Substitutions in a nanobody against a Caudoviricetes coil-containing protein

The target was a coil-containing protein from unclassified Caudoviricetes, possibly a single domain of it.

Target sequence: MEITTNYTKAQLKLLINNPVVAQVAQMILCKLVDEANKGSKKPCASFWRQGENWITEEKLMESLELLLNVELIDSFSAGTLTVIVNVNLGE

Starting nanobody, numbered sequentially: EVKLVESGGGLVQPGGSLRLSCAASGSVDEIRMSGWYRQTPGKQRDLVADIGRRGNTFYGDSVKGRFTISRDNTKNTVYLQMNSLKPEDTAVYYCYGIFKGGGWYWGQGTQVTVSS

Modelled complex:
């Protein structure tokens, strides 16, 4: 089985040129790791819809859209209170 | 430019079914996400269901088990099968899409009315 270990050029360009987007990606990873460490079999990253202390709703949603476009995340589902971000680790 | 055209709304009795369609101009390979929100007058749009590029789905709690979202890549169309409809499902349903290149695109809205 081959495991992909590289960012695509598009993914890398996005993260290098957009520090806020890179911060969102890092936070998603931290949330997924935290959920996995708590024993979750299907970890996901959850954010408040209105934003967090470090990011506004507008910047969060823009960042998720950009991450979705370069396929660093598989989906996000924006409900009234929370946004749920999914990353398909099983390919 | 991407355009979303909704169809399938209407009047139905409680317990009935409707199937909404959302047809997009453009290639299906360019769809990142698509789905539906619904809105009643004076309230915020509520997420009903959406589907990601790899087929993963999400459902709002009030519709889980009754509604099914699906995608037909050959027709650039996303469907929402709505079963066991209730009066509280009455709303204007808006489809949305996020496509390669970015941006949210919205349909015009279709009225769904569930009434005795």
């Amino acid at each position: 089985m081959e495991i992909t270990t590289n960012y695509t050029k598009a993914q890398l360009k996005l993260l290098i040129n957009n520090p806020v987007v890179a911060q969102v990606a890092q936070m998603i990873l931290c949330k997924l790791v935290d959920e996995a460490n708590k024993g979750s079999k299907k970890p996901c990253a959850s954010f408040w819809r209105q934003g967090e202390n470090w990011i506004t709703e507008e910047k969060l949603m823009e960042s998720l859209e950009l991450l979705l476009n370069v396929e660093l995340i598989d989906s996000f589902s924006a409900g009234t209170l929370t946004v749920i971000v999914n990353v398909n680790l099983g390919e | 430019e991407v355009k979303l055209v909704e169809s399938g709304g209407g009047l139905v009795q409680p317990g009935g079914s409707l199937r909404l369609s959302c047809a997009a101009s453009g290639s299906v390979d360019e769809i990142r996400m698509s789905g539906w929100y619904r809105q009643t007058p004076g309230k915020q749009r509520d997420l009903v269901a959406d589907i990601g590029r790899r087929g993963n789905t999400f459902y709002g709690d009030s519709v889980k088990g009754r509604f099914t979202i699906s995608r037909d890549n050959t027709k650039n169309t996303v469907y929402l099968q709505m079963n066991s409809l209730k009066p509280e499902d009455t709303a204007v349903y808006y489809c949305y899409g996020i496509f390669k290149g970015g941006g949210w695109y919205w349909g015009q809205g279709t009225q769904v009315t569930v009434s005795s």

All structures and changes in binding were predicted by computation, and none was checked by measurement.

In the mutant combining R32->S, R53->N, G101->P and G102->Y, predicted recognition was far poorer than in the starting design. Both binder arginines had formed salt bridges with target E71, and the backbone of binder G101 had hydrogen-bonded to target N69. The new residues carried no charge, and proline lacks a backbone NH. Either loss could have mattered, but the mutant had no reliable pose.

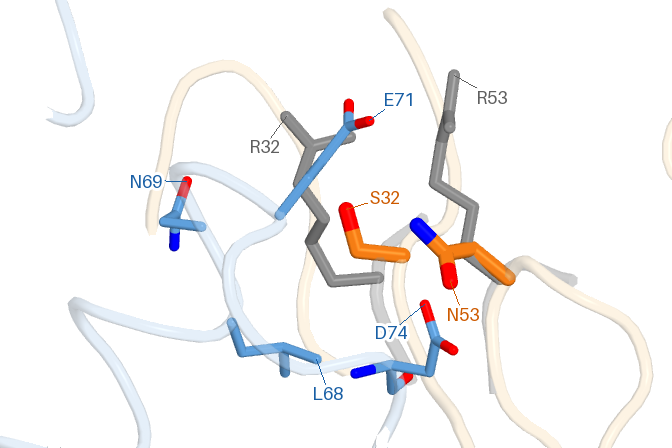
R32->S and R53->N overlaid on the starting pose near target L68, N69, E71 and D74, with old side chains gray, new ones orange and target residues blue. Each close-up shows one of several predicted models, with close polar atoms joined by dashes; only those that persist from model to model count as bonds in the text.

Together, G52->A, N56->G, G101->R and G102->R were predicted to impair binding severely. Binder N56 had hydrogen-bonded to target S75, and the three glycines had lain at or near the target surface. Larger residues may have crowded these sites, although the model could not place the mutant with confidence.

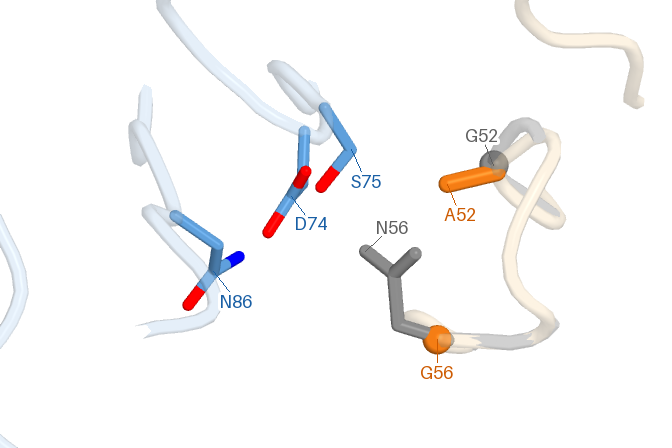
N56->G and G52->A overlaid on the starting pose near target D74, S75 and N86.

The G103->D change was predicted to hurt binding greatly. The backbone of this glycine, in the binder's CDR3 loop, had hydrogen-bonded to E65 on a target helix. No dependable complex emerged. Aspartate would have brought like charges together, but simply adding a side chain may have been enough to disturb the loop.

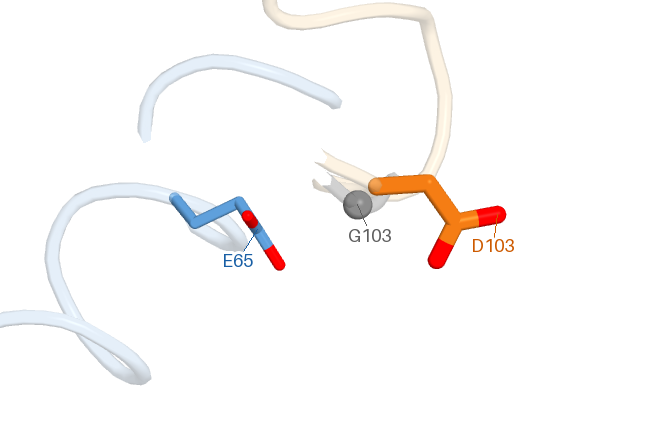
G103->D overlaid on the starting pose beside target E65.

The model suggested that G103->R strongly hindered recognition, and it gave no trustworthy pose. Arginine could in principle have paired with target E65. Since both charges fared badly, the position probably depended on glycine's small size or its freedom of backbone conformation.

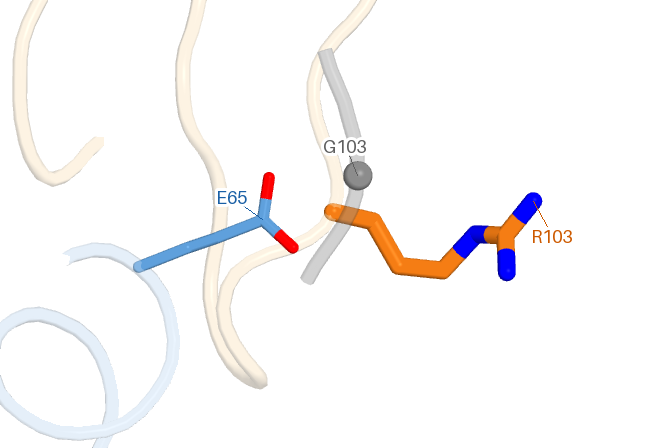
G103->R overlaid on the starting pose beside target E65.

For N56->G alone, the model expected binding to fall sharply, and the binding mode was uncertain. The substitution removed the CDR2 side chain that had reached S75 on a target strand. Glycine may have left that surface uncovered or made the loop too flexible.

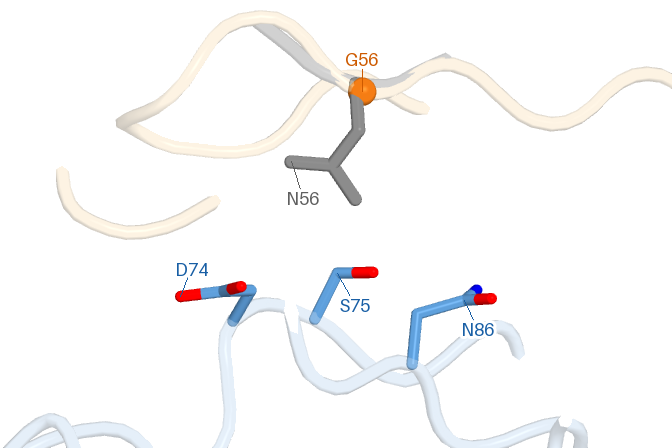
N56->G overlaid on the starting pose near target D74, S75 and N86.

With G52->I, Y96->W, K100->D and G101->D engineered into it, the binder was predicted to be a much looser partner. Binder G52 had only grazed target D74 and S75, leaving perhaps too little room for isoleucine, and the new aspartates made CDR3 more negative opposite an acidic surface. Without a credible pose, no substitution could be singled out.

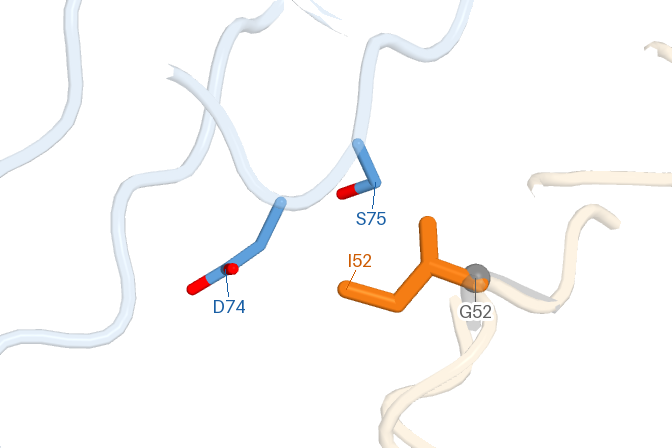
G52->I overlaid on the starting pose near target D74 and S75.

In the F99->L mutant, predicted recognition was about equal to that of the running best, still the starting design. Phenylalanine and leucine alike only brushed target N69, so the ring apparently contributed little to the interface. The substitution was not kept.

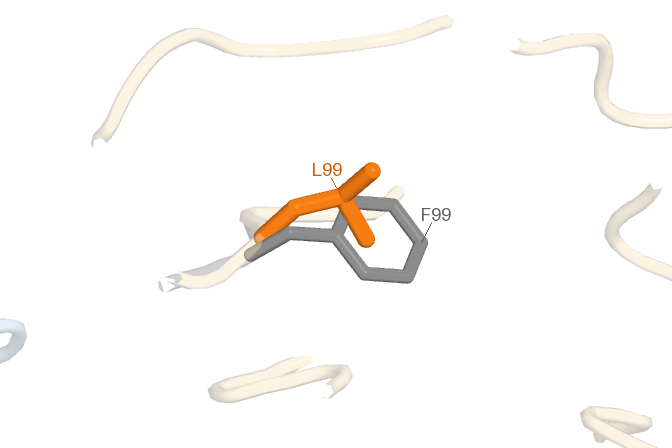
F99->L, with no target residue near enough to be drawn.

M33->Q was predicted to improve binding, and this mutant became the running best. The CDR1 methionine had rested against target L68, S75 and F76. Glutamine kept the contact with S75 and hydrogen-bonded to the backbone of F76. Nearby, binder R53 gained packing, a salt bridge and a backbone hydrogen bond with target D74. An amide of about methionine's length seemed to suit the exposed backbone of this strand better than a nonpolar chain did.

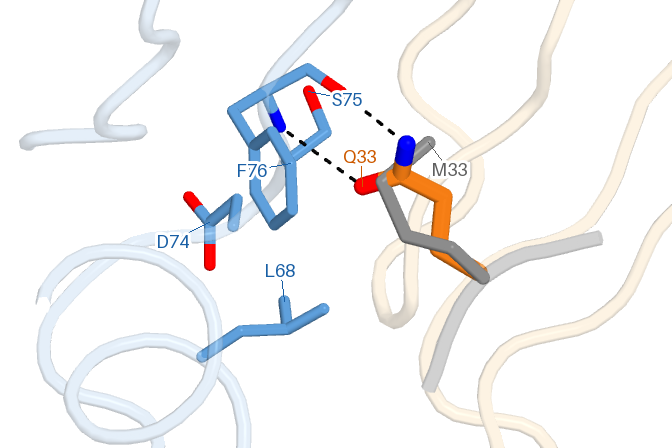
M33->Q with target L68, D74, S75 and F76.

The F58->Y change was predicted to be roughly neutral and was not carried forward. Both rings lay against target S77 and I84, and the added hydroxyl made no new contact.

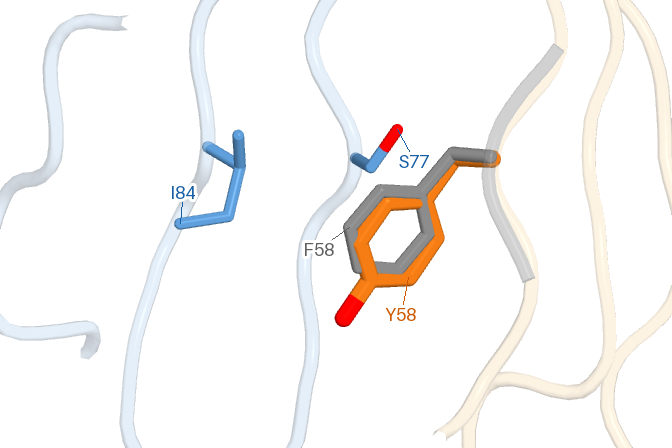
F58->Y with target S77 and I84.

The model suggested that N56->Y, F58->I, Y96->E and G102->A together greatly hindered recognition. In the running best, binder N56 had hydrogen-bonded to target S75 and N86, beside the ring of binder F58. Exchanging a small amide for a ring, and a ring for a branched chain, may have spoiled the fit against the target's strands, but the pose was too uncertain to tell.

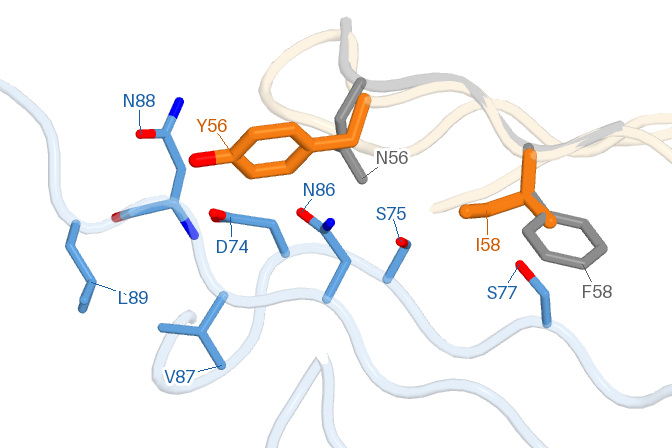
F58->I and N56->Y overlaid on the running best's pose near target D74, S75, S77 and N86.

For K100->F, G102->D, G103->W and W104->L combined, the model expected binding to fall steeply. Binder G103 and W104 had both hydrogen-bonded to target E65, and W104 had also leaned on target F76. No convincing complex formed. Replacing G103 was a plausible cause, given the earlier single mutants, though the other substitutions may have contributed.

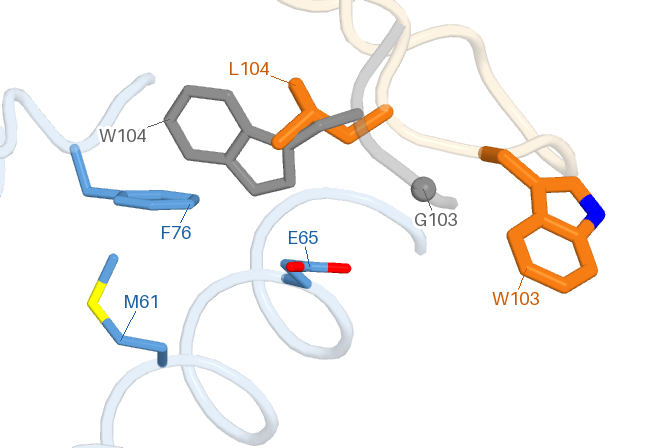
W104->L and G103->W overlaid on the running best's pose near target M61, E65 and F76.

With R32->L, R53->K, G101->D and G102->Q engineered into it, the binder was predicted to be a tighter partner, and all four were carried forward. Binder L32 still covered target L68 and N69 but lacked the arginine's hydrogen bond to N69 and salt bridge to E71. Binder K53 retained a salt bridge to target E71 and gave up the contacts with D74, while binder R54 lost its packing against D74.

In CDR3, D101 preserved the backbone hydrogen bond to target N69 and added another through its side chain, whereas Q102 made no lasting contact. The unchanged binder K100 now reached target E71 and the backbone of N69, apparently taking over the polar role of R32. The predicted gain belonged to the set as a whole. G101->D had also appeared in a much poorer mutant, so it did not ensure a gain.

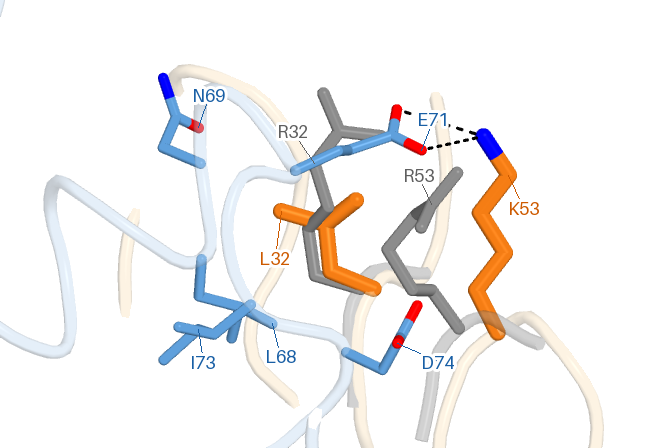
R32->L and R53->K with target L68, N69, E71 and D74.

In the N56->E mutant, predicted recognition was about the same as in the running best, and asparagine was retained. Glutamate lay against target S75 without the hydrogen bond and brought its charge close to target D74. That bond therefore seemed dispensable, and the earlier result with glycine more likely reflected the loss of the whole side chain.

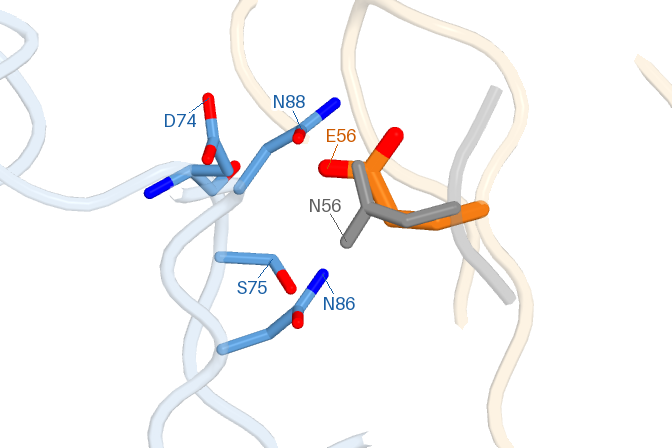
N56->E with target D74, S75, N86 and N88.

W104->K was expected to improve binding, and the mutant became the running best. Tryptophan had hydrogen-bonded to target E65 and packed against E65 and F76, whereas lysine kept only the packing against E65. A positive charge near this glutamate may have been favorable, but no salt bridge appeared, and the contacts alone did not explain the result.

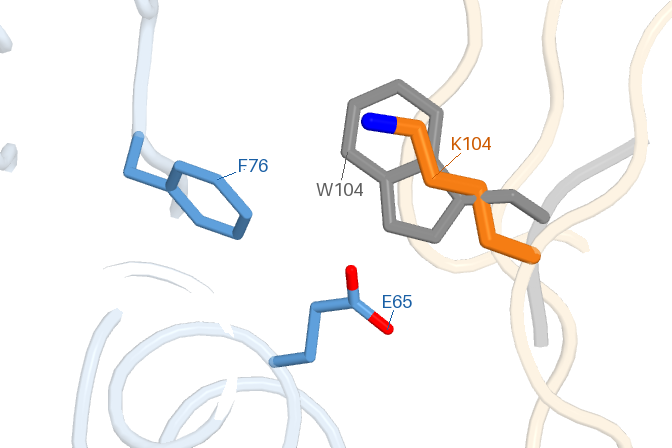
W104->K with target E65 and F76.

The combined L32->I, R54->S, N56->D and I98->L change was predicted to hurt binding badly. Binder L32 and I98 had both rested on target L68, where altered branching could have disturbed the fit. The other substitutions removed a salt bridge to target D74 and placed an acid near it. The model found no reliable pose to distinguish these effects.

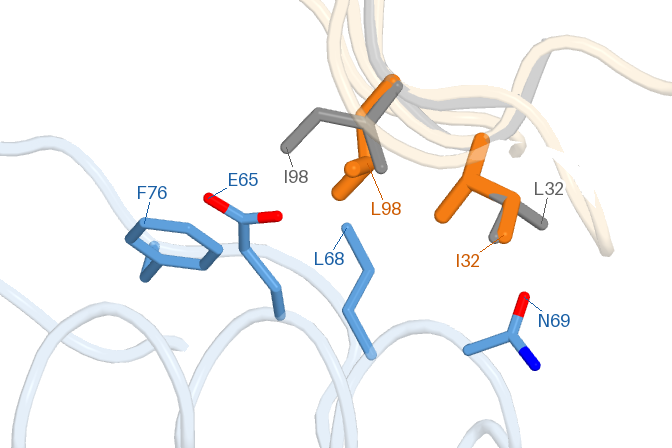
L32->I and I98->L overlaid on the running best's pose near target E65, L68, N69 and F76.

The model suggested that L32->I, K53->Y, Y96->V and K100->H together strongly hindered recognition. Binder K53 and K100 had both formed salt bridges with target E71, which neither tyrosine nor a mostly neutral histidine would readily replace. This was a plausible cause, although the pose was undetermined and L32->I was never tested alone.

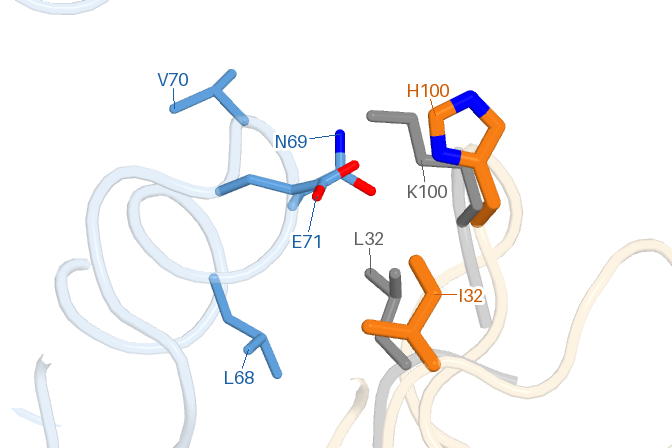
K100->H and L32->I overlaid on the running best's pose near target L68, N69, V70 and E71.

The best design overall carried R32->L, M33->Q, R53->K, G101->D, G102->Q and W104->K. It was predicted to bind far better than the starting design, with moderate confidence in the modelled interface.

Final nanobody: EVKLVESGGGLVQPGGSLRLSCAASGSVDEILQSGWYRQTPGKQRDLVADIGKRGNTFYGDSVKGRFTISRDNTKNTVYLQMNSLKPEDTAVYYCYGIFKDQGKYWGQGTQVTVSS

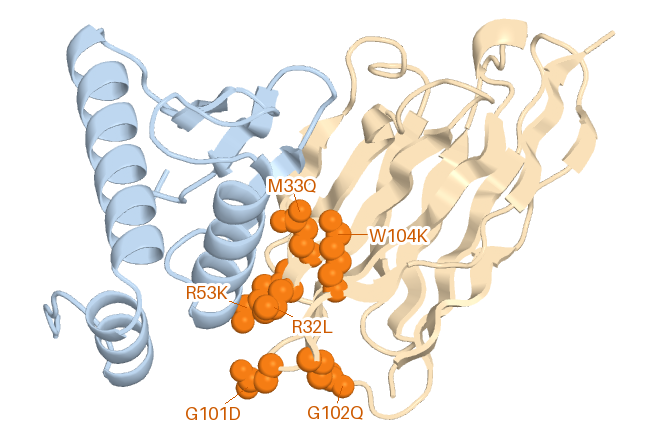
The final complex, with the target pale blue, the binder pale orange and the side chains that differ from the start as orange spheres.

The predictions favored a binder that met both the target's helix and its adjoining strand. Along the strand and the loop beyond it, they favored glutamine at binder position 33 for the backbone of target F76, a polar side chain at 56 near target S75, and either phenylalanine or tyrosine at 58 over target S77 and I84. Binder Y37, D46, L47 and D50 contacted target S77 through T80, but were never varied.

Around the helix, the favored design covered target L68 with nonpolar L32 and I98 and hydrogen-bonded to target N69 through K100 and D101. It set basic residues opposite the target's acids, with binder K53 and K100 at E71, R54 at D74 and K104 beside E65. The clearest things to avoid were replacing binder G103 and reducing position 56 to glycine. Enlarging binder G52 and removing the positive charges facing target E71 were also disfavored, though only in combination with other substitutions.